A binder for S-adenosylmethionine decarboxylase proenzyme has to cover a sheet of mixed chemistry, where aliphatic and aromatic side chains lie among histidines, serines and charged groups. Burying the nonpolar parts is generally useful, but stripping water from their polar neighbors has a cost unless those groups find new partners.

The target sequence is: MGIHVIAELLGVDPRKISRVEIIRPILNRVISKSGLNCISSHYHQFEEYGVSAVYLLSESHLSVHTWPEYGYIALDIFTCGPDESALKAFRLLIEEFRPKIVKKKIIRRVPYAKGGCTDLEDSFGIEEVHLGAA

The starting minibinder, 85 residues long, is: GDDGAEVSDEDVVREWQEVFDMLHRLAERGGKSRELFAEFLEENFPFQVELNKALVKGNMSQAELRRFRRKLRAAKEEIRRMAAQ

Co-folded model of the target and the binder:
Amino acid sequence: MGIHVIAELLGVDPRKISRVEIIRPILNRVISKSGLNCISSHYHQFEEYGVSAVYLLSESHLSVHTWPEYGYIALDIFTCGPDESALKAFRLLIEEFRPKIVKKKIIRRVPYAKGGCTDLEDSFGIEEVHLGAA
Amino acid sequence: GDDGAEVSDEDVVREWQEVFDMLHRLAERGGKSRELFAEFLEENFPFQVELNKALVKGNMSQAELRRFRRKLRAAKEEIRRMAAQ
Repeated sequence: MGIHVIAELLGVDPRKISRVEIIRPILNRVISKSGLNCISSHYHQFEEYGVSAVYLLSESHLSVHTWPEYGYIALDIFTCGPDESALKAFRLLIEEFRPKIVKKKIIRRVPYAKGGCTDLEDSFGIEEVHLGAA
Repeated sequence: GDDGAEVSDEDVVREWQEVFDMLHRLAERGGKSRELFAEFLEENFPFQVELNKALVKGNMSQAELRRFRRKLRAAKEEIRRMAAQ
């Protein structure tokens, strides 16, 4: 069973998401605490500020893209494994970035029989959650 | 495809996940294949973001859904070519 979390975080402190050297330790901590196994990672620093990051995980991935000028993160976490590591990673990302608004879609999948995902049975839902005012 | 059937958000998400499954298998081969994986992801960051935003927003038109599916299918073909090398 696999899970795909697709989300936007709004109202994030721009200083936390402007540069690779700042966001990398945050993301590394999230991966470590989630029990996800990182095989490799790749970061792109946009000219003034803003970061795109991708982590290749064992049979999964995590992607984060930031717009500090809007306090905004677009992210997704995909796993093919039967675990809640993706949901834990998502919760930890919210804890670290403290967004004011979270918009998300969560999709469950059946893993592929030969080390991938099998035929898919999805349910879609869009949730908008306001996390307490600061 | 152009079979006239409606395309759903679910169809687009399935094809997006297939791209990552194929990329993951390519990267597992190690060496140059891992470098190709990183390059492919870097070149596709803007598309990945656009798709993420559209899926979270919802209510995509058929034209938008078909455009995303076309791009995802093109990405899968490119990954197949990389894997065949």

All structures and binding changes described here are computational predictions, not experimental observations.

The binder meets the sheet with two helices. Helix 1 presents D9, W16, Q17, F20 and H24, among others, while helix 2 presents a stripe of side chains from F37 to V56. Each design is made from the best one so far, called the reference, and compared with it. The starting binder is the first reference.

What follows from replacing K with Y at position 53 and K with F at position 57, both on helix 2?

Result. The pair is disfavored by the calculation, and the reference stands. Binder K53 rests against the target's Y72, while K57 only grazes its I126. The variant cannot be placed reliably, so what the new rings touch is unknown, and neither replacement can be singled out.

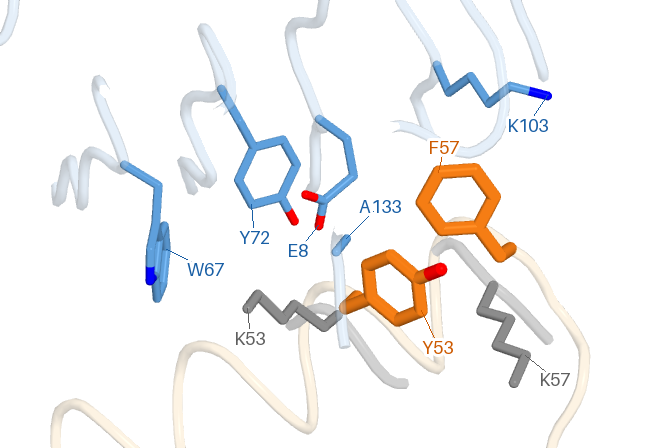
K to Y at position 53 and K to F at position 57 near target W67, Y72 and K103, with old side chains gray, new ones orange and target residues blue. Here and below, any dashes link polar atoms that lie close in one sampled model; the discussion ignores those that don't recur across predictions.

How does helix 2 respond to R to Y at position 34 with L to W at position 55?

Result. The calculation disfavors this design. In the reference, R34 brushes the target's I39 and S40, and L55 brushes its I6 and K105. Light contact need not mean there is room for a large ring, though without a dependable pose, crowding remains a guess.

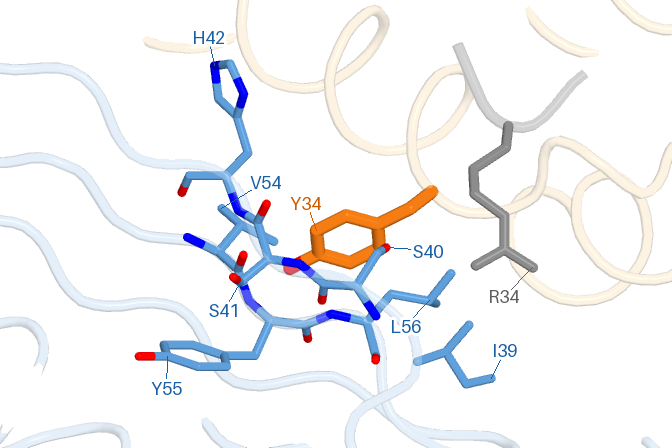
R to Y at position 34, overlaid on the reference pose near target I39, S40 and H42.

On helix 1, what is the effect of D to Y at position 9 with R to Y at position 14?

Result. These replacements are disfavored. Binder D9 forms a salt bridge with the target's K105, whereas R14 has no steady partner. The new pose is uncertain, but neutral tyrosine cannot keep that charge pair, which plausibly accounts for part of the loss.

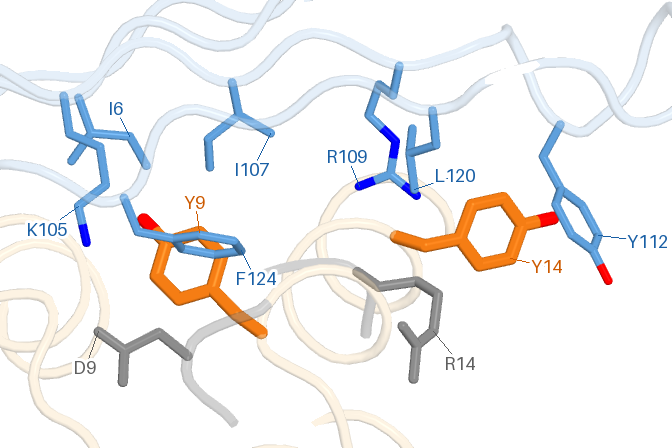
D to Y at position 9 and R to Y at position 14, with target K105, R109 and F124.

How does a design with Q to M at position 17 and N to A at position 52 fare?

Result. It is disfavored by the calculation and has no trustworthy pose. On helix 1, Q17 hydrogen bonds to the target's H4 and R109; on helix 2, N52 bonds to the backbone of target L75. Neither new side chain can reproduce those bonds, but their separate effects are unresolved.

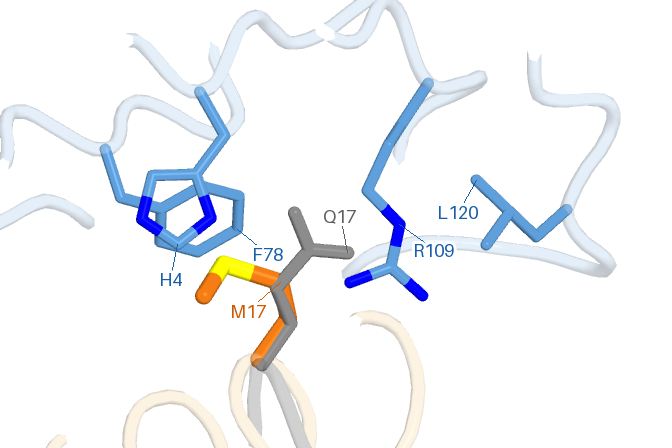
Q to M at position 17, overlaid on the reference pose near target H4, F78 and R109.

What happens with F to M at position 37 and N to W at position 52?

Result. The calculation strongly disfavors the combination. It removes the ring that lies against target L56 and the amide that bonds to target L75. Tryptophan may be too large for a spot so near the target's backbone, although no reliable structure confirms this.

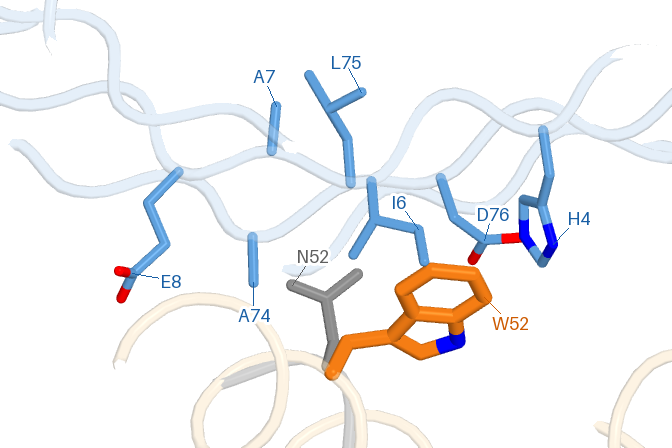
N to W at position 52, overlaid on the reference pose near target I6, A74 and L75.

What does R to K at position 14 do on its own?

Result. The calculation is essentially indifferent, so R14 stays. Where arginine has no lasting contact, lysine forms a salt bridge with D119 in a target loop. A charge pair at the rim may earn little because water already satisfies both groups.

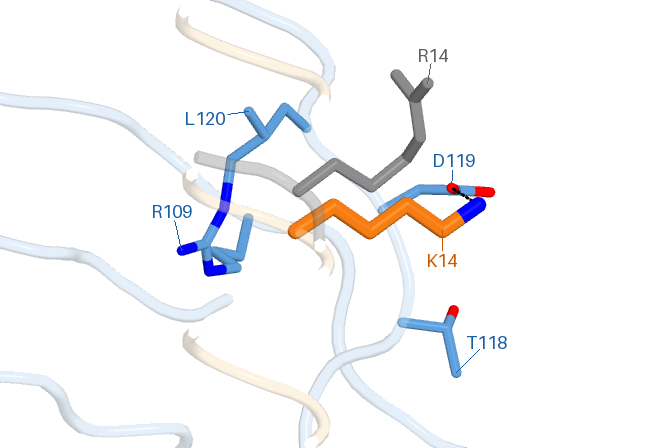
R to K at position 14, with target R109, D119 and L120.

Where does D to I at position 9 with W to E at position 16 leave the binder?

Result. This design is heavily disfavored, and its placement is unresolved. Besides giving up the salt bridge to target K105, it removes the indole covering the target's H4, I6 and D76. Glutamate would cover less and could repel D76, but either replacement may contribute.

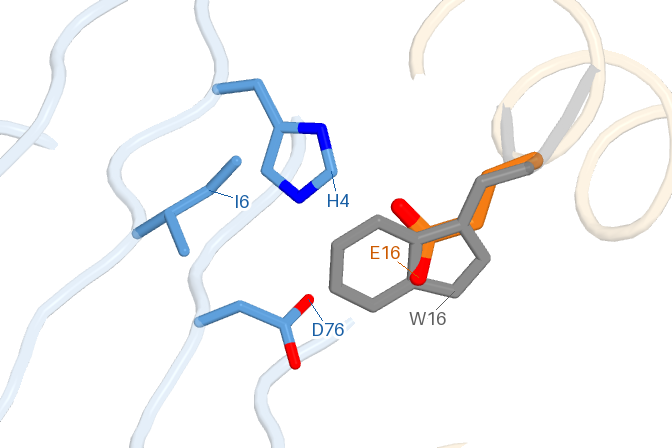
W to E at position 16, overlaid on the reference pose near target H4, I6 and D76.

What comes of F to L at position 45 together with N to F at position 52?

Result. The calculation disfavors the pair. Binder F45 spans the target's H42, H44, S52, V54 and H65, a broad patch that leucine would probably cover less well. A ring at position 52 might also fit poorly, and the variant's pose is too uncertain to decide between these explanations.

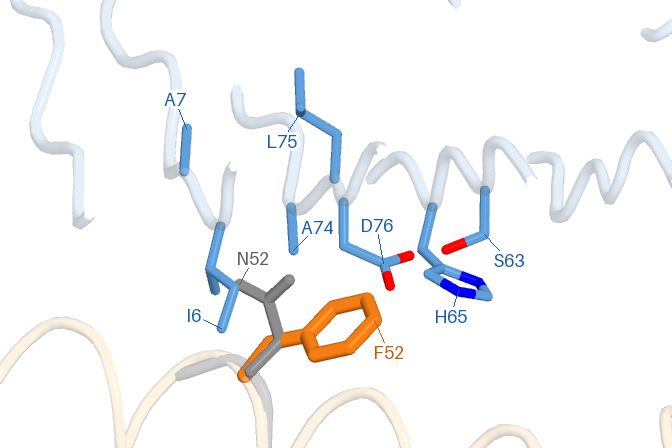
N to F at position 52, with target I6, H65, A74 and L75.

How does Q to M at position 17 fare alongside N to T at position 52?

Result. The design is disfavored, with no settled pose. Both designs containing M17 fall behind, which suggests that glutamine's hydrogen bonding to the target matters. Both also alter position 52, however, so the cause is not isolated.

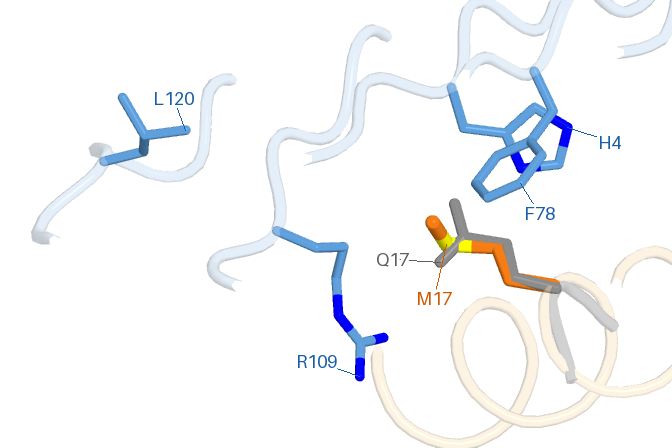
Q to M at position 17, with target H4, F78 and R109.

What is the effect of A to E at position 27, on helix 1?

Result. This replacement is favored by the calculation, and the design becomes the reference. Alanine hardly reaches the target's L56. Glutamate lies against L56 and S40 and hydrogen bonds to S40 and H42, so it probably suits this mixed patch by offering a nonpolar stem with a polar tip.

Elsewhere, binder F37 and L41 gain contact with target H42, and binder E42 settles against target H44. In exchange, Q17 stops packing against the target's R109, and Q48 loses its hydrogen bonds to the target's S63 and D76.

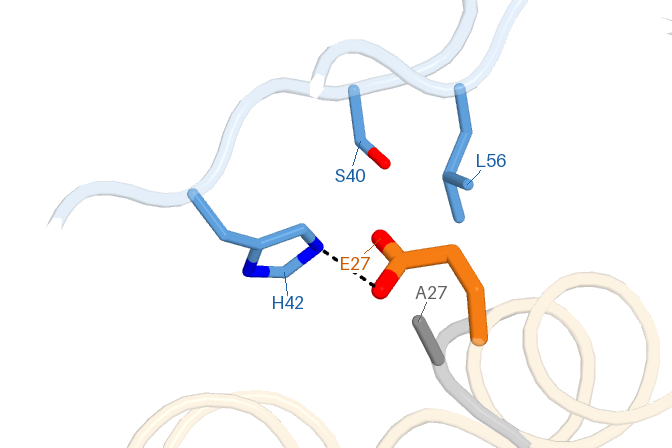
A to E at position 27, with the earlier binder overlaid on the new pose near target S40, H42 and L56.

With E27 in place, what does F to L at position 20 do?

Result. It is strongly disfavored. In the reference, F20 extends from helix 1 onto the target's V54 and H61. Leucine keeps the nonpolar character yet yields no reliable pose, suggesting that the ring's shape or reach matters.

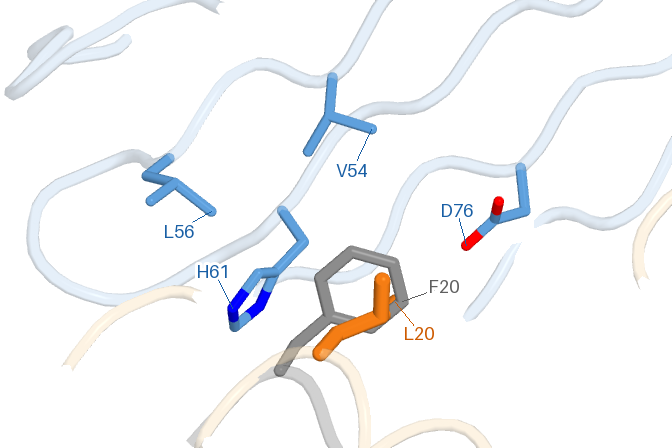
F to L at position 20, with target V54, L56 and H61.

How does F to N at position 20 compare with the reference?

Result. The calculation disfavors it by a wide margin and cannot place the binder with confidence. Asparagine has a flat end group, but it is short and polar, and presumably cannot cover target V54 and H61 as phenylalanine does.

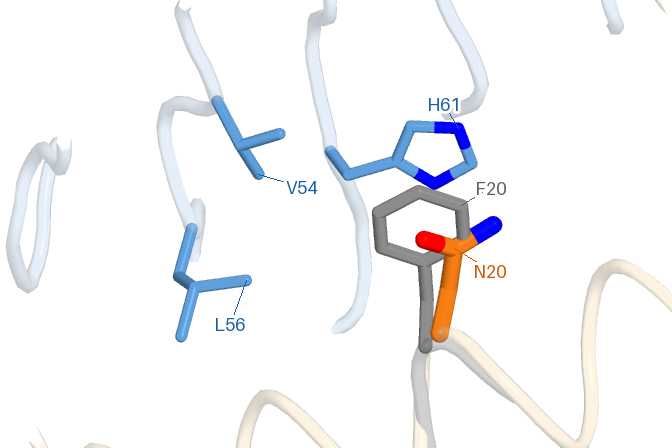
F to N at position 20, overlaid on the reference pose near target V54, L56 and H61.

What follows from R to I at position 34?

Result. This single replacement is strongly disfavored. In the current reference, R34 leans on the target's H42. Isoleucine is shorter, branched and uncharged, and may lose that contact, but with no dependable pose the size of the drop is unexplained.

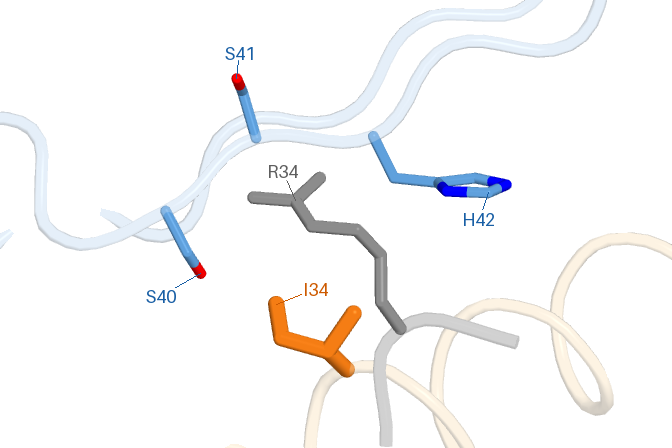
R to I at position 34, with target S40, S41 and H42.

What happens on changing D to R at position 9?

Result. The calculation sharply disfavors the charge reversal. Binder D9 pairs with the target's K105 and touches its F124. The new arrangement is uncertain, but arginine would likely turn attraction into repulsion, consistent with the losses in both earlier designs lacking D9.

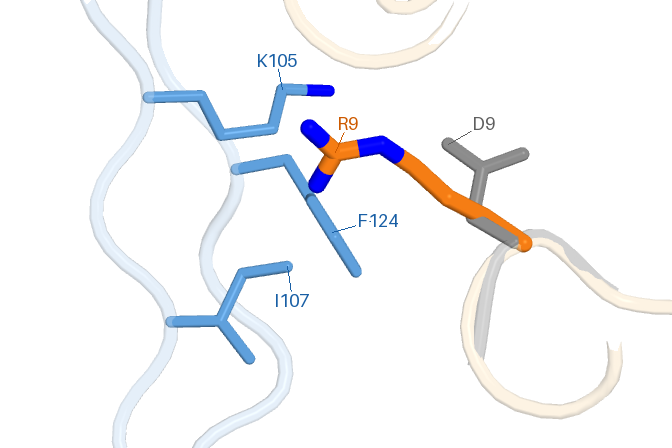
D to R at position 9, overlaid on the reference pose near target K105, I107 and F124.

How does the binder fare with F to W at position 20?

Result. Tryptophan is disfavored, though less severely than leucine or asparagine. It keeps the contacts with target V54 and H61, supporting the idea that this spot prefers an aromatic ring. Its bulk may disturb the neighbors: E27 loses its packing against target S40 and its hydrogen bond to target H42, and F37 also leaves H42. New contacts from binder H24 to target E59 and from binder E42 to target H42 apparently do not compensate.

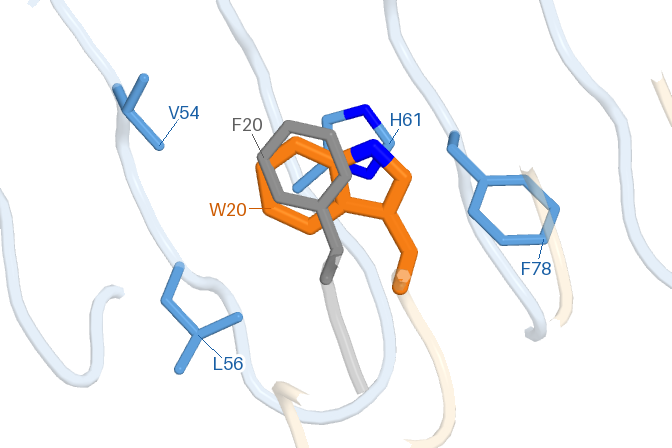
F to W at position 20, with target V54, H61 and F78.

What comes of combining F to I at position 20 with R to I at position 34?

Result. The combination is strongly disfavored and lacks a credible pose. It removes the ring on target V54 and H61 along with the arginine on target H42. Since I34 alone causes a large drop, this design says little about I20 itself.

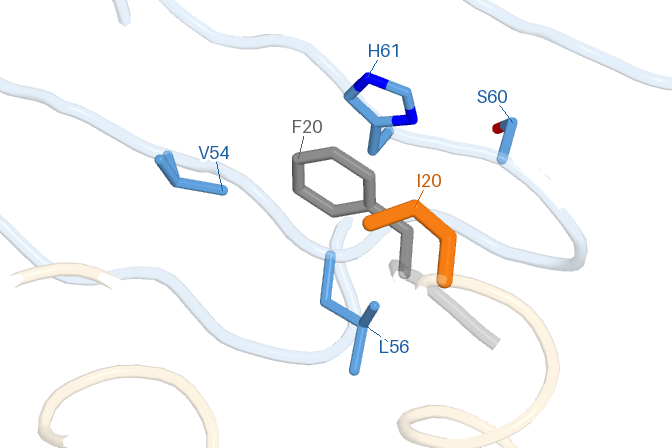
F to I at position 20, with target V54, L56 and H61.

What is the effect of D to A at position 21 with N to V at position 52?

Result. The calculation favors this design, and both replacements enter the reference. Position 21, on helix 1, has no steady target contact before or after. At position 52, valine gives up the hydrogen bond to the backbone of target L75, keeps contact with target I6 and adds target A74.

A compact nonpolar side chain plausibly suits those neighbors better than an amide. Alanine also supports a helix better than aspartate, however, so the gain cannot be assigned to valine alone.

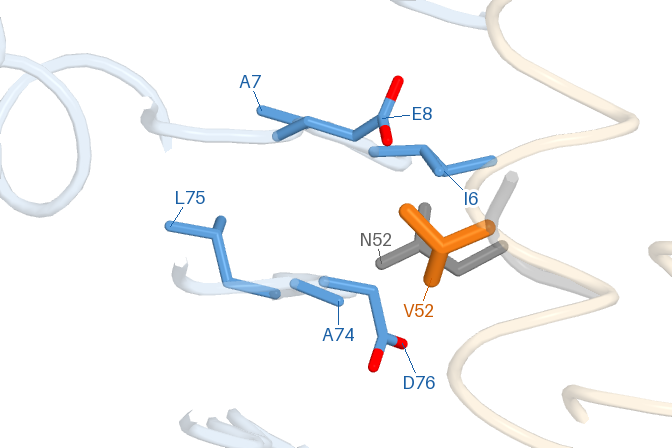
N to V at position 52, with target I6, A74 and L75.

What does R to E at position 14 do?

Result. It is neither favored nor disfavored to any clear degree, and the reference keeps R14. Arginine just skims the target's R109, and glutamate just skims its T118. With lysine also making little difference, charge appears unimportant at this peripheral position.

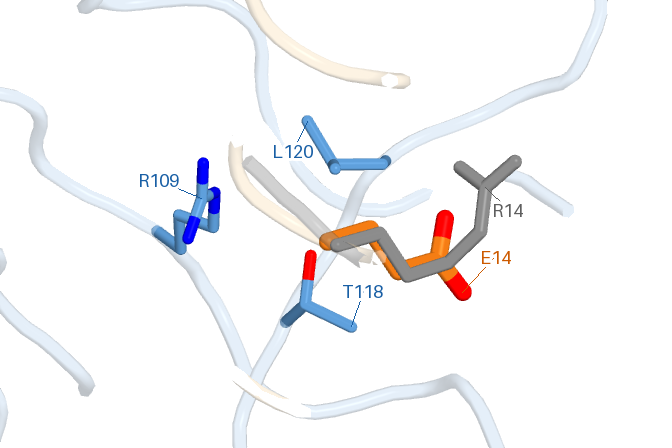
R to E at position 14, with target R109, T118 and L120.

How does a design with F to V at position 37 and V to I at position 52 fare?

Result. It is favored by the calculation and becomes the reference. Binder I52 retains the target's I6 and A74 and also reaches L75, while the smaller V37 keeps target H42 but releases L56. The pose shifts: F20 now meets target L56, and E42 hydrogen bonds to target H44. Meanwhile H24 loses its bond to the backbone of target L57, and L41 leaves the target's Y43 and H44.

Fuller packing at position 52 is a reasonable explanation, but it cannot be separated from the replacement at position 37 or from the shift.

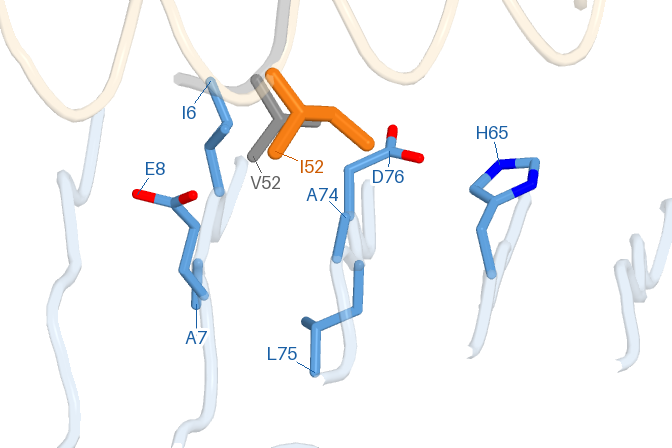
V to I at position 52, with target I6, A74 and L75.

This design is the best overall, strongly favored by the calculation over the start and with a confidently predicted interface. It carries D to A at position 21, A to E at position 27, F to V at position 37 and N to I at position 52.

Its sequence is: GDDGAEVSDEDVVREWQEVFAMLHRLEERGGKSRELVAEFLEENFPFQVELIKALVKGNMSQAELRRFRRKLRAAKEEIRRMAAQ

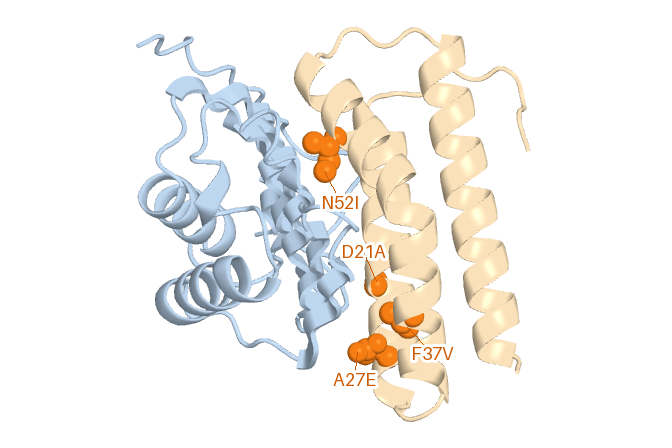
The whole final complex, with the target pale blue, the binder pale orange and side chains that differ from the start as orange spheres.

The predictions favor a binder that lays aromatic rings across the sheet and meets polar groups at its edges. Position 20 does best with phenylalanine beside the target's H61. W16 covers target H4, I6 and D76, and F45 covers target H44, S52 and H65, although the evidence for keeping these two comes from paired replacements. At position 52, the favored designs put a branched aliphatic side chain against target I6 and A74, with isoleucine in the best one. Position 37 can do without a ring in that setting.

Among polar positions, the predictions favor an acid at 9 facing target K105 and glutamate at 27 reaching target S40 and H42. They also favor keeping arginine at 34 and, less certainly, glutamine at 17 for its hydrogen bond to target H4. Position 14 accepts either charge.

The choices expected to weaken binding are a positive charge at 9, isoleucine at 34, and either a nonaromatic or an oversized side chain at 20. Large rings at 52 are also suspect, since they appear only in disfavored pairs.